# Fitting a minibinder to a bacterial methyltransferase

How does a small protein grip a surface where aromatic rings sit among charges of both signs? Rings offer greasy faces to cover, while charged groups need partners to compensate for displaced water. That is the problem posed by our target, a bacterial SAM-dependent methyltransferase fused to an N-terminal zinc-ribbon domain.

The target sequence: MNLNCPLCNSSATVFCEKPKHLFYKCNVCEGIFRPAFTYLTSEAEKAHYELHNNDVNDVRYQHFVSPIVNDVLHDFTPNDTGLDFGSGTGPVVSKMLRDQGFQMENYDLYFENNPELLTQKYNYISCCEVMEHFKQPLQEFQLLHKMLLPNGKLYCKTELFKNQKPFEDWYYKDDFTHVFIYQEATLHWIQKNLPFQKVLVYDKLIVFEGV

Our starting binder, 71 residues long: MTELEKELLDIWNEIKEKFPAYYDADENKLIIPYDDNDGDITELTVDLDDEDEDIDDILDKLTYVYFFYPP

The two are predicted to dock like this:
Amino acid sequence: MNLNCPLCNSSATVFCEKPKHLFYKCNVCEGIFRPAFTYLTSEAEKAHYELHNNDVNDVRYQHFVSPIVNDVLHDFTPNDTGLDFGSGTGPVVSKMLRDQGFQMENYDLYFENNPELLTQKYNYISCCEVMEHFKQPLQEFQLLHKMLLPNGKLYCKTELFKNQKPFEDWYYKDDFTHVFIYQEATLHWIQKNLPFQKVLVYDKLIVFEGV
Amino acid sequence: MTELEKELLDIWNEIKEKFPAYYDADENKLIIPYDDNDGDITELTVDLDDEDEDIDDILDKLTYVYFFYPP
Repeated sequence: MNLNCPLCNSSATVFCEKPKHLFYKCNVCEGIFRPAFTYLTSEAEKAHYELHNNDVNDVRYQHFVSPIVNDVLHDFTPNDTGLDFGSGTGPVVSKMLRDQGFQMENYDLYFENNPELLTQKYNYISCCEVMEHFKQPLQEFQLLHKMLLPNGKLYCKTELFKNQKPFEDWYYKDDFTHVFIYQEATLHWIQKNLPFQKVLVYDKLIVFEGV
Repeated sequence: MTELEKELLDIWNEIKEKFPAYYDADENKLIIPYDDNDGDITELTVDLDDEDEDIDDILDKLTYVYFFYPP
């Protein structure tokens, strides 16, 4: 079966074919994605997110997200405004930045659905462990792009597939809500086609700059 | 012991409490069985001899499994 990539609309070929883990790889942007007919219902997806361990005061969880927090603290000031996009039930990025006097609004489709926040513009947007859940990643990145002020930055955290092990053996694909997996080429496609002026790909952090 | 090593040991002890996880001394690997969020049991295998992964990489994987996967 041929499928079109939900990010770049190019043709994709079967990449992983397990009974519960069917993925296609885009021939252009190299994104790796689940076909839409395999998606959980919205009710099942929300229930899945409610099972996460959401203690914002756990210093190990704080360390896990700290690359985003540290770079926002470095790049901006308390007078700047920010959005925690996909903040979930445990908005640890927001909590850590607010503890430093920084401004953050929280948006989450299921848990903080205030759509007027999506009509505003921000100096910084956090997208931490969210972009792998985008069923319509082009539309989501177009929205994120539109919400950035001219000097704004989009801070993302997701585990990239780096081709260092077989995809079928990689733990990050096992979560059924991970519907779109990114490679470094995919991030550069996003940068060129939204566009952003640049993307910085660090070991534990992705930063899109310049709208 | 470095701060990263202390944090690794701390999360590993928590993982052993939450998951049927263990250290495989013959292979020098950490084995963490977990539920893939659809009721099937799979596992994260951490090879402690893997020269391409440092302690911070291991910590990220263990942290992700601990916070985002059920046992």

Every structure and binding outcome here is computed, and none is measured. Each round makes a few swaps in the incumbent, the best binder so far. Swapped residues always belong to the binder, and the partners they touch belong to the target.

## Round 1: D40W and T63Y

Asp40, in a loop, forms a salt bridge with the target's Lys20, while Thr63, on the second helix, rests against Phe64. The D40W/T63Y variant is predicted to bind about as well as the incumbent.

Trp40 still touches Lys20 but cannot pair with its charge, and Tyr63 spreads across Arg60, His63 and Phe64. Added packing may offset the lost bridge.

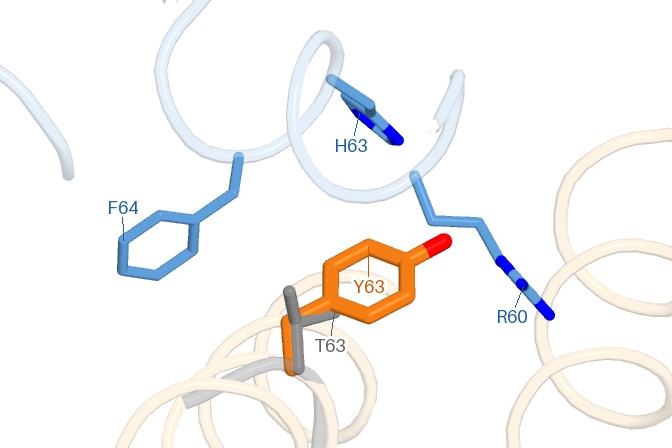
T63Y beside the target's Arg60, His63 and Phe64, with the old side chain gray, the new one orange and target residues blue. The close-ups each come from a single predicted structure, whose polar contacts are dashed; only those that persist from model to model count as bonds in the text.

## Round 2: E7H and D10S

On the first helix, Glu7 hydrogen-bonds to the target's His63, and Asp10 pairs with Arg60. These swaps leave us with an equally good binder, by prediction.

His7 lies against both target residues, and Ser10 hydrogen-bonds to Arg60. The binder's Glu14 takes over the salt bridge, which may cushion the change.

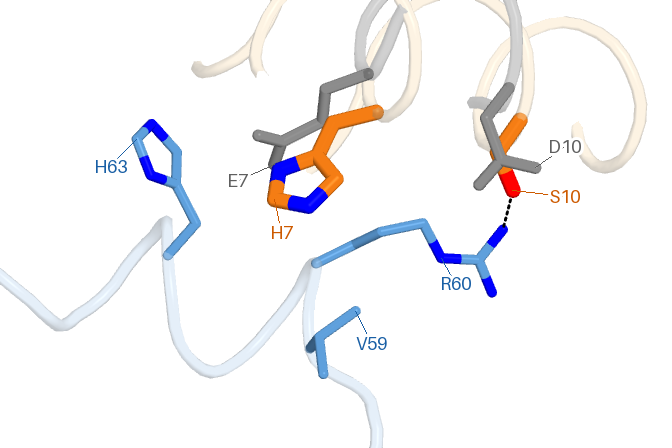
E7H and D10S near the target's Val59, Arg60 and His63.

## Round 3: D36E, N37I and F68V

The loop residue Asp36 touches the target's Asp174, Asn37 hydrogen-bonds to His48, and Phe68, on the second helix, meets His52 and Tyr61. Changing all three barely alters computed affinity.

Glu36 has no steady partner, and Val68 keeps only His52. Ile37 settles against Lys20 and Phe176, perhaps compensating.

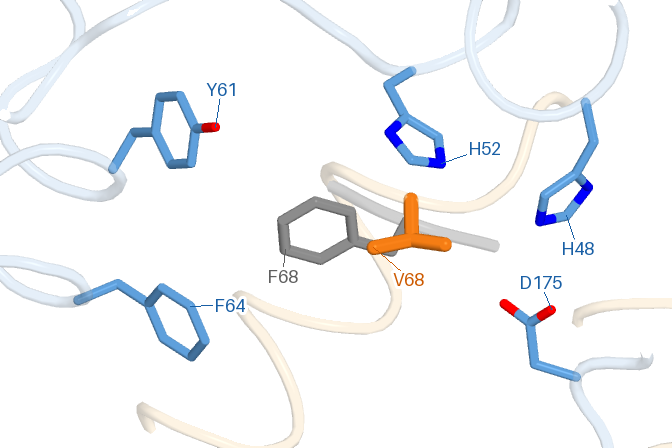
F68V with the target's His52, Tyr61 and Phe64.

## Round 4: I11P, K61L and Y64M

Ile11, on the first helix, leans on the target's Arg60. On the second, Lys61 touches Tyr171 near the like-charged Lys165, and Tyr64 nestles among Phe64, Glu129, Tyr171, Tyr172 and His178. The predicted effect of these swaps is neutral.

Pro11 only grazes Arg60, and Met64 gives up Tyr172 and His178. Leu61 keeps Tyr171 without the charge repulsion, so gains and losses may cancel.

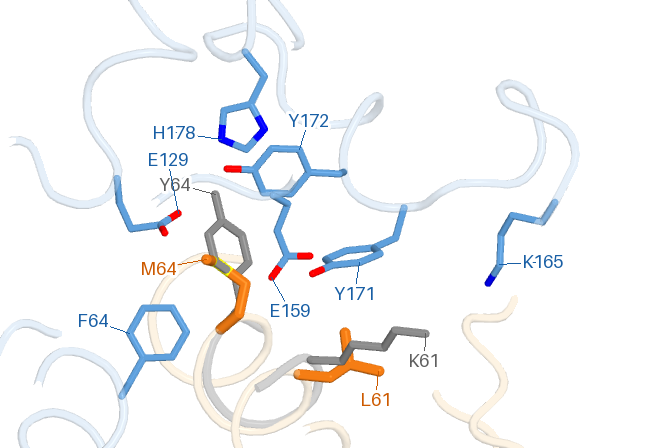
Y64M and K61L among the target's Phe64, Lys165, Tyr171 and His178.

## Round 5: D10E, Y69F and P70R

Asp10 pairs with the target's Arg60. In the tail, Tyr69 hydrogen-bonds to the backbone of Tyr171 and Asp175, while Pro70 has no regular partner. Judged against the incumbent, this variant's modelled hold is neither firmer nor looser.

Glu10 loses Arg60, Phe69 keeps its packing without the hydrogen bonds, and Arg70 reaches Leu51. The lost polar contacts seem dispensable in this combination.

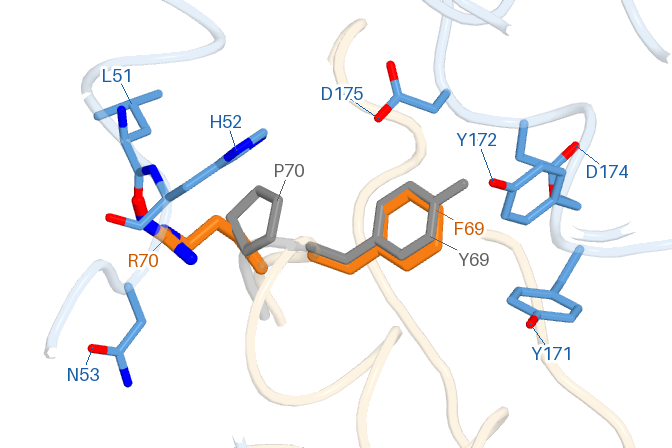
Y69F and P70R near the target's Leu51, Tyr171, Asp174 and Asp175.

## Round 6: E7L, Y34F and Y69M

Glu7 hydrogen-bonds to the target's His63, Tyr34 on the second strand bonds to Asp174, and Tyr69 lies against Asp174 and Asp175. Consider this trio, which greatly improves predicted binding and becomes the incumbent.

Leu7 covers His63, Phe34 brushes Tyr171 and Asp174, and Met69 rests on Asp175. Elsewhere, the binder's Thr42 now hydrogen-bonds to Asp174, and its Asp36 makes a backbone-to-backbone hydrogen bond with the target's Phe176. Shedding polar groups may let the loop seat better, though no single swap can take the credit.

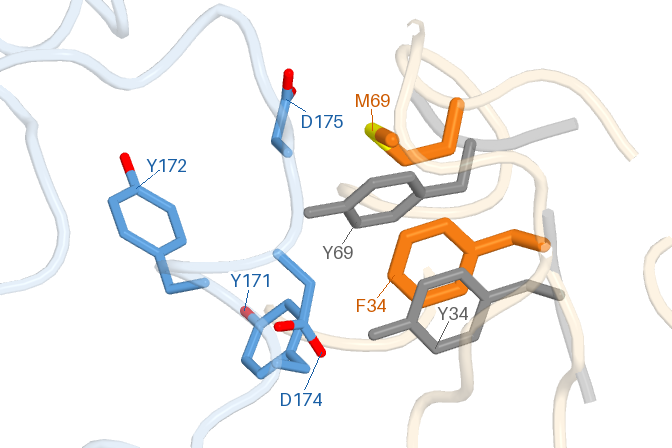
Y69M and Y34F beside the target's Tyr171, Tyr172, Asp174 and Asp175.

## Round 7: A25E and T45I

Neither Ala25, in a loop, nor Thr45, on the third strand, steadily touches the target. The A25E/T45I variant is predicted to bind better, and we carry it forward.

The new residues have no steady partners either, so contacts do not explain the gain. Isoleucine suits strands and might steady the fold.

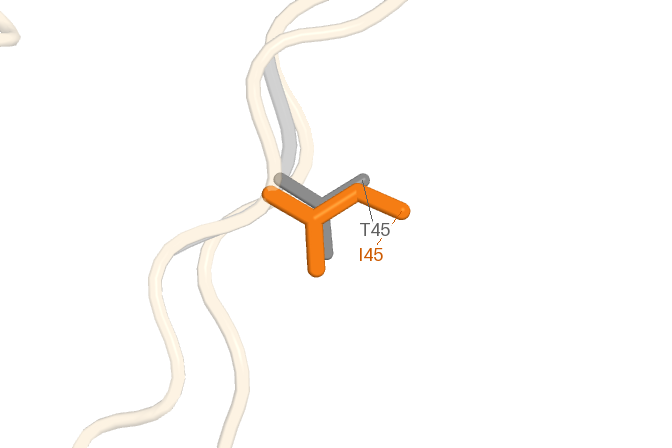
T45I, with no target residue close enough to draw.

## Round 8: L44V and D60Y

Leu44, on the third strand, packs against the target's Tyr171. Asp60, on the second helix, touches Phe64 and Lys204 and pairs with Lys157. These swaps leave a far weaker binder in the model.

Val44 still reaches Tyr171, and Tyr60 hydrogen-bonds to Glu129, but the Lys157 bridge and the backbone bond to Phe176 both disappear. A bulky neutral ring is probably a poor substitute for an acid between lysines, although the shorter valine may share the blame.

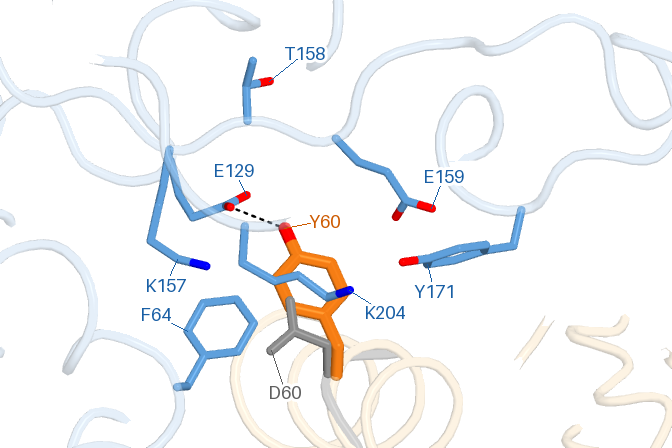
D60Y among the target's Phe64, Glu129, Lys157 and Lys204.

## Round 9: D40F and Y64F

Asp40 pairs with the target's Lys20, and Tyr64 now hydrogen-bonds to Asp175 and His178. Replacing both with phenylalanine leaves expected affinity essentially unchanged.

Phe40 lies along Lys20, while the binder's Phe64 keeps the tyrosine's packing and adds Tyr171. Filling this pocket seems to matter more than supplying a hydroxyl.

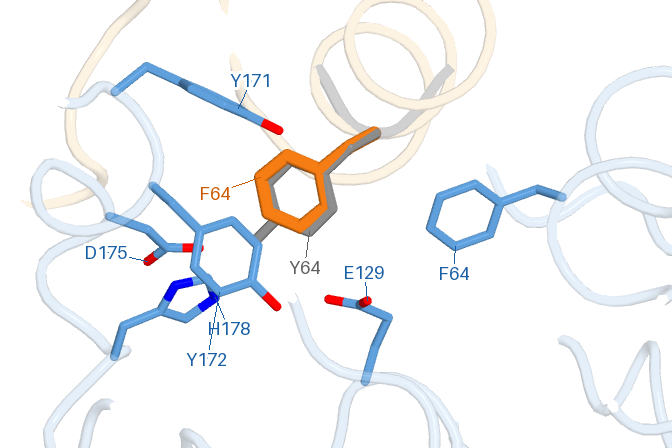
Y64F among the target's Phe64, Glu129, Tyr171, Tyr172, Asp175 and His178.

## Round 10: E14Q, D38E and V65M

Glu14, on the first helix, touches the target's Arg60. The loop residue Asp38 pairs with Lys20 and contacts Phe176, while Val65, on the second helix, meets Tyr171. The computed effect on binding is negative.

Gln14 hardly reaches Arg60, and Met65 keeps Tyr171. Glu38 retains its charge yet loses the salt bridge, and neighboring Asp36 loses its bonds to Lys20 and Phe176. The longer acid may unsettle the loop.

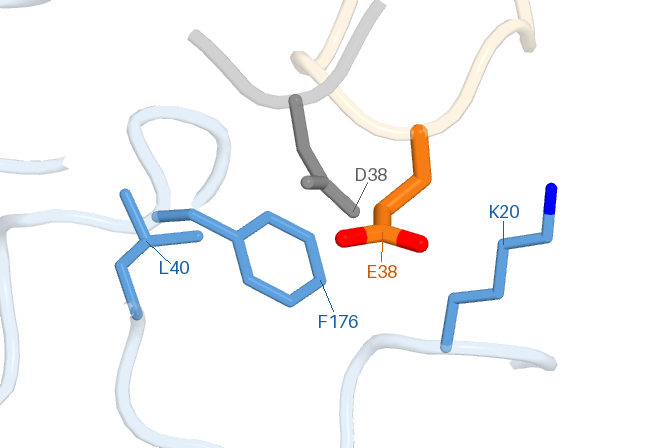
D38E beside the target's Lys20, Leu40 and Phe176.

## Round 11: D40Q and L44I

Asp40 again starts out paired with the target's Lys20, and Leu44 rests on Tyr171. Judged against the incumbent, this variant's predicted hold is looser.

Both replacements touch the same partners, but the salt bridge goes, as do loop bonds to Phe176 and His48. Since variants with aromatics at position 40 tolerate losing that bridge, suspicion leans toward Ile44.

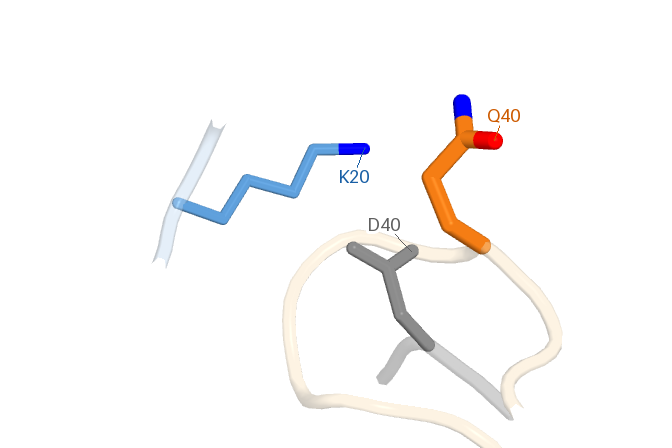
D40Q next to the target's Lys20.

## Round 12: I11Q and L44I

Ile11 lies against the target's Arg60, and Leu44 against Tyr171. Now take this pair, which worsens modelled binding.

Gln11 and Ile44 keep those contacts, yet the same loop bonds vanish. Isoleucine, like valine, branches close to the backbone and may shift how the strand sits. That fits every variant at position 44, though none changes it alone.

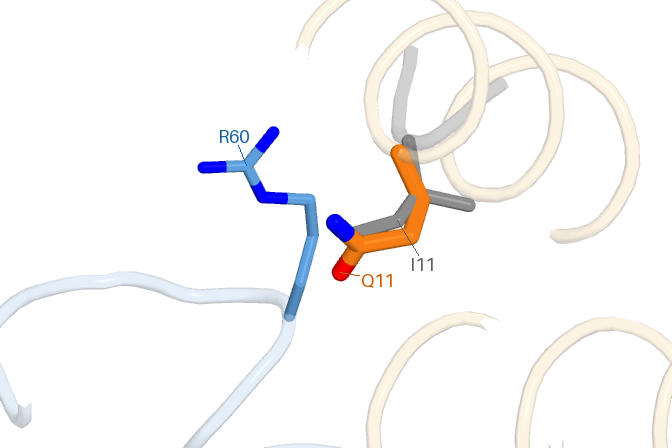
I11Q next to the target's Arg60.

## Round 13: E14Y and F34M

Glu14 touches the target's Arg60, and Phe34 now packs against Tyr171. The E14Y/F34M variant is predicted to bind far worse.

Tyr14 stays on Arg60, but Met34 has no steady partner, and loop bonds to Lys20, His48 and Phe176 are lost. A rigid ring at 34 may brace the loop, although losing Glu14's charge could also matter.

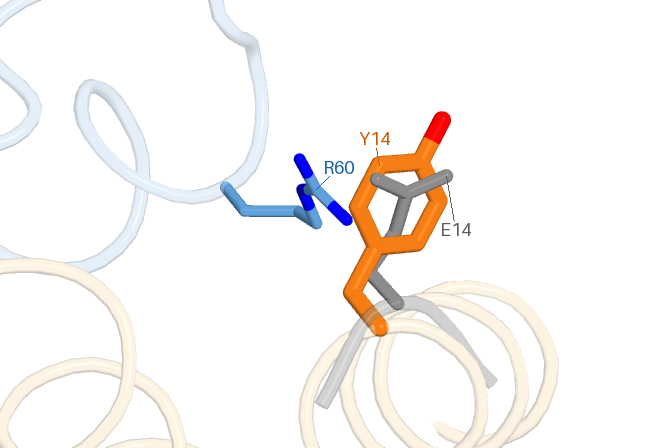
E14Y next to the target's Arg60.

## Round 14: T42F, F68D and M69P

Thr42, on the third strand, hydrogen-bonds to the target's Asp174. Phe68 contacts His52, Tyr61 and Phe64, and Met69 touches Asp175. These swaps are expected to leave a much weaker binder.

Phe42 meets His21 and Asp174 without the hydrogen bond, Asp68 keeps only His52, and Pro69 barely reaches the target. The backbone bond to Phe176 goes too. Because the earlier Val68 variant holds up, charge beside the aromatic patch is a likelier problem than ring loss alone, but all three swaps remain suspects.

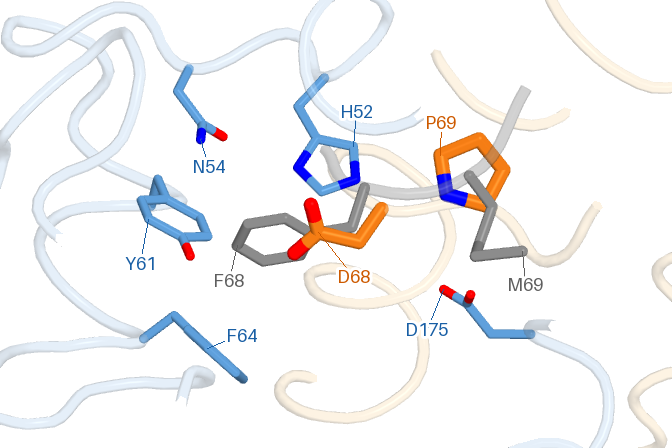
F68D and M69P near the target's His52, Tyr61, Phe64 and Asp175.

## Round 15: D10S and I32V

Asp10 now only grazes the target's Arg60, and Ile32, on the second strand, has no steady target contact. This change increases predicted affinity, giving a new incumbent.

Ser10 hydrogen-bonds to Arg60, Val32 still lacks a partner, and the binder's Asp56 gains a salt bridge with Lys204. Why does D10S bring no gain in round 2? There it displaces a working salt bridge and comes with a different swap, so context may decide its value.

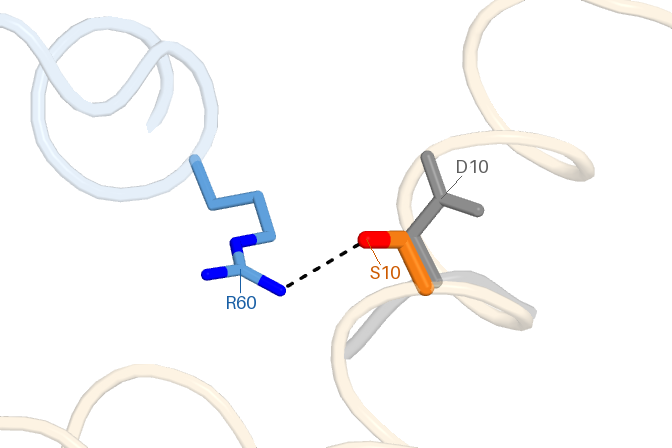
D10S next to the target's Arg60.

## What the target wants

The best design overall carries E7L, D10S, A25E, I32V, Y34F, T45I and Y69M. It is predicted to bind far better than the start, with a confidently modelled interface.

Its sequence: MTELEKLLLSIWNEIKEKFPAYYDEDENKLIVPFDDNDGDITELIVDLDDEDEDIDDILDKLTYVYFFMPP

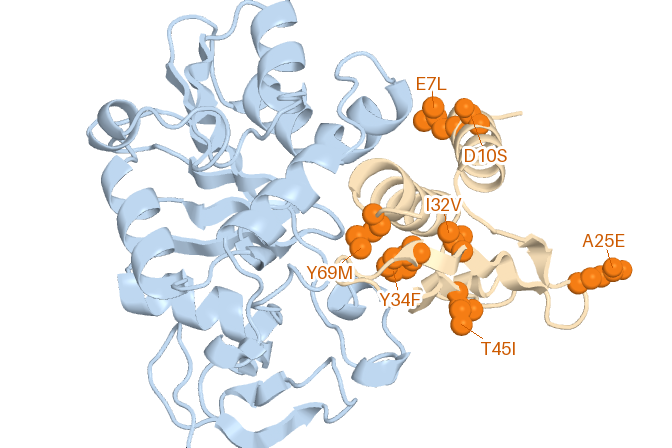
The final complex, with the target pale blue, the binder pale orange and side chains that differ from the start as orange spheres.

The predictions favor a second helix that brings binder residues Tyr64, Phe67 and Phe68 to the target's aromatic patch, with acids at 56, 57 and 60 facing Lys204 and Lys157. Position 64 also accepts phenylalanine or methionine. On the first helix, they favor leucine at 7 against the target's His63 and serine at 10 against Arg60, and in the tail, methionine at 69.

They also favor a well-seated loop, with the binder's Asp36 and Asp38 at Lys20, Thr42 bonded to Asp174, and Phe34 and Leu44 on Tyr171. Every variant predicted to be weaker loses the backbone bond between the binder's Asp36 and the target's Phe176.

With the caution that swaps always come in groups, the predictions argue against valine or isoleucine at 44, a longer acid at 38, methionine at 34, bulky rings at 42 or 60, and an acid at 68.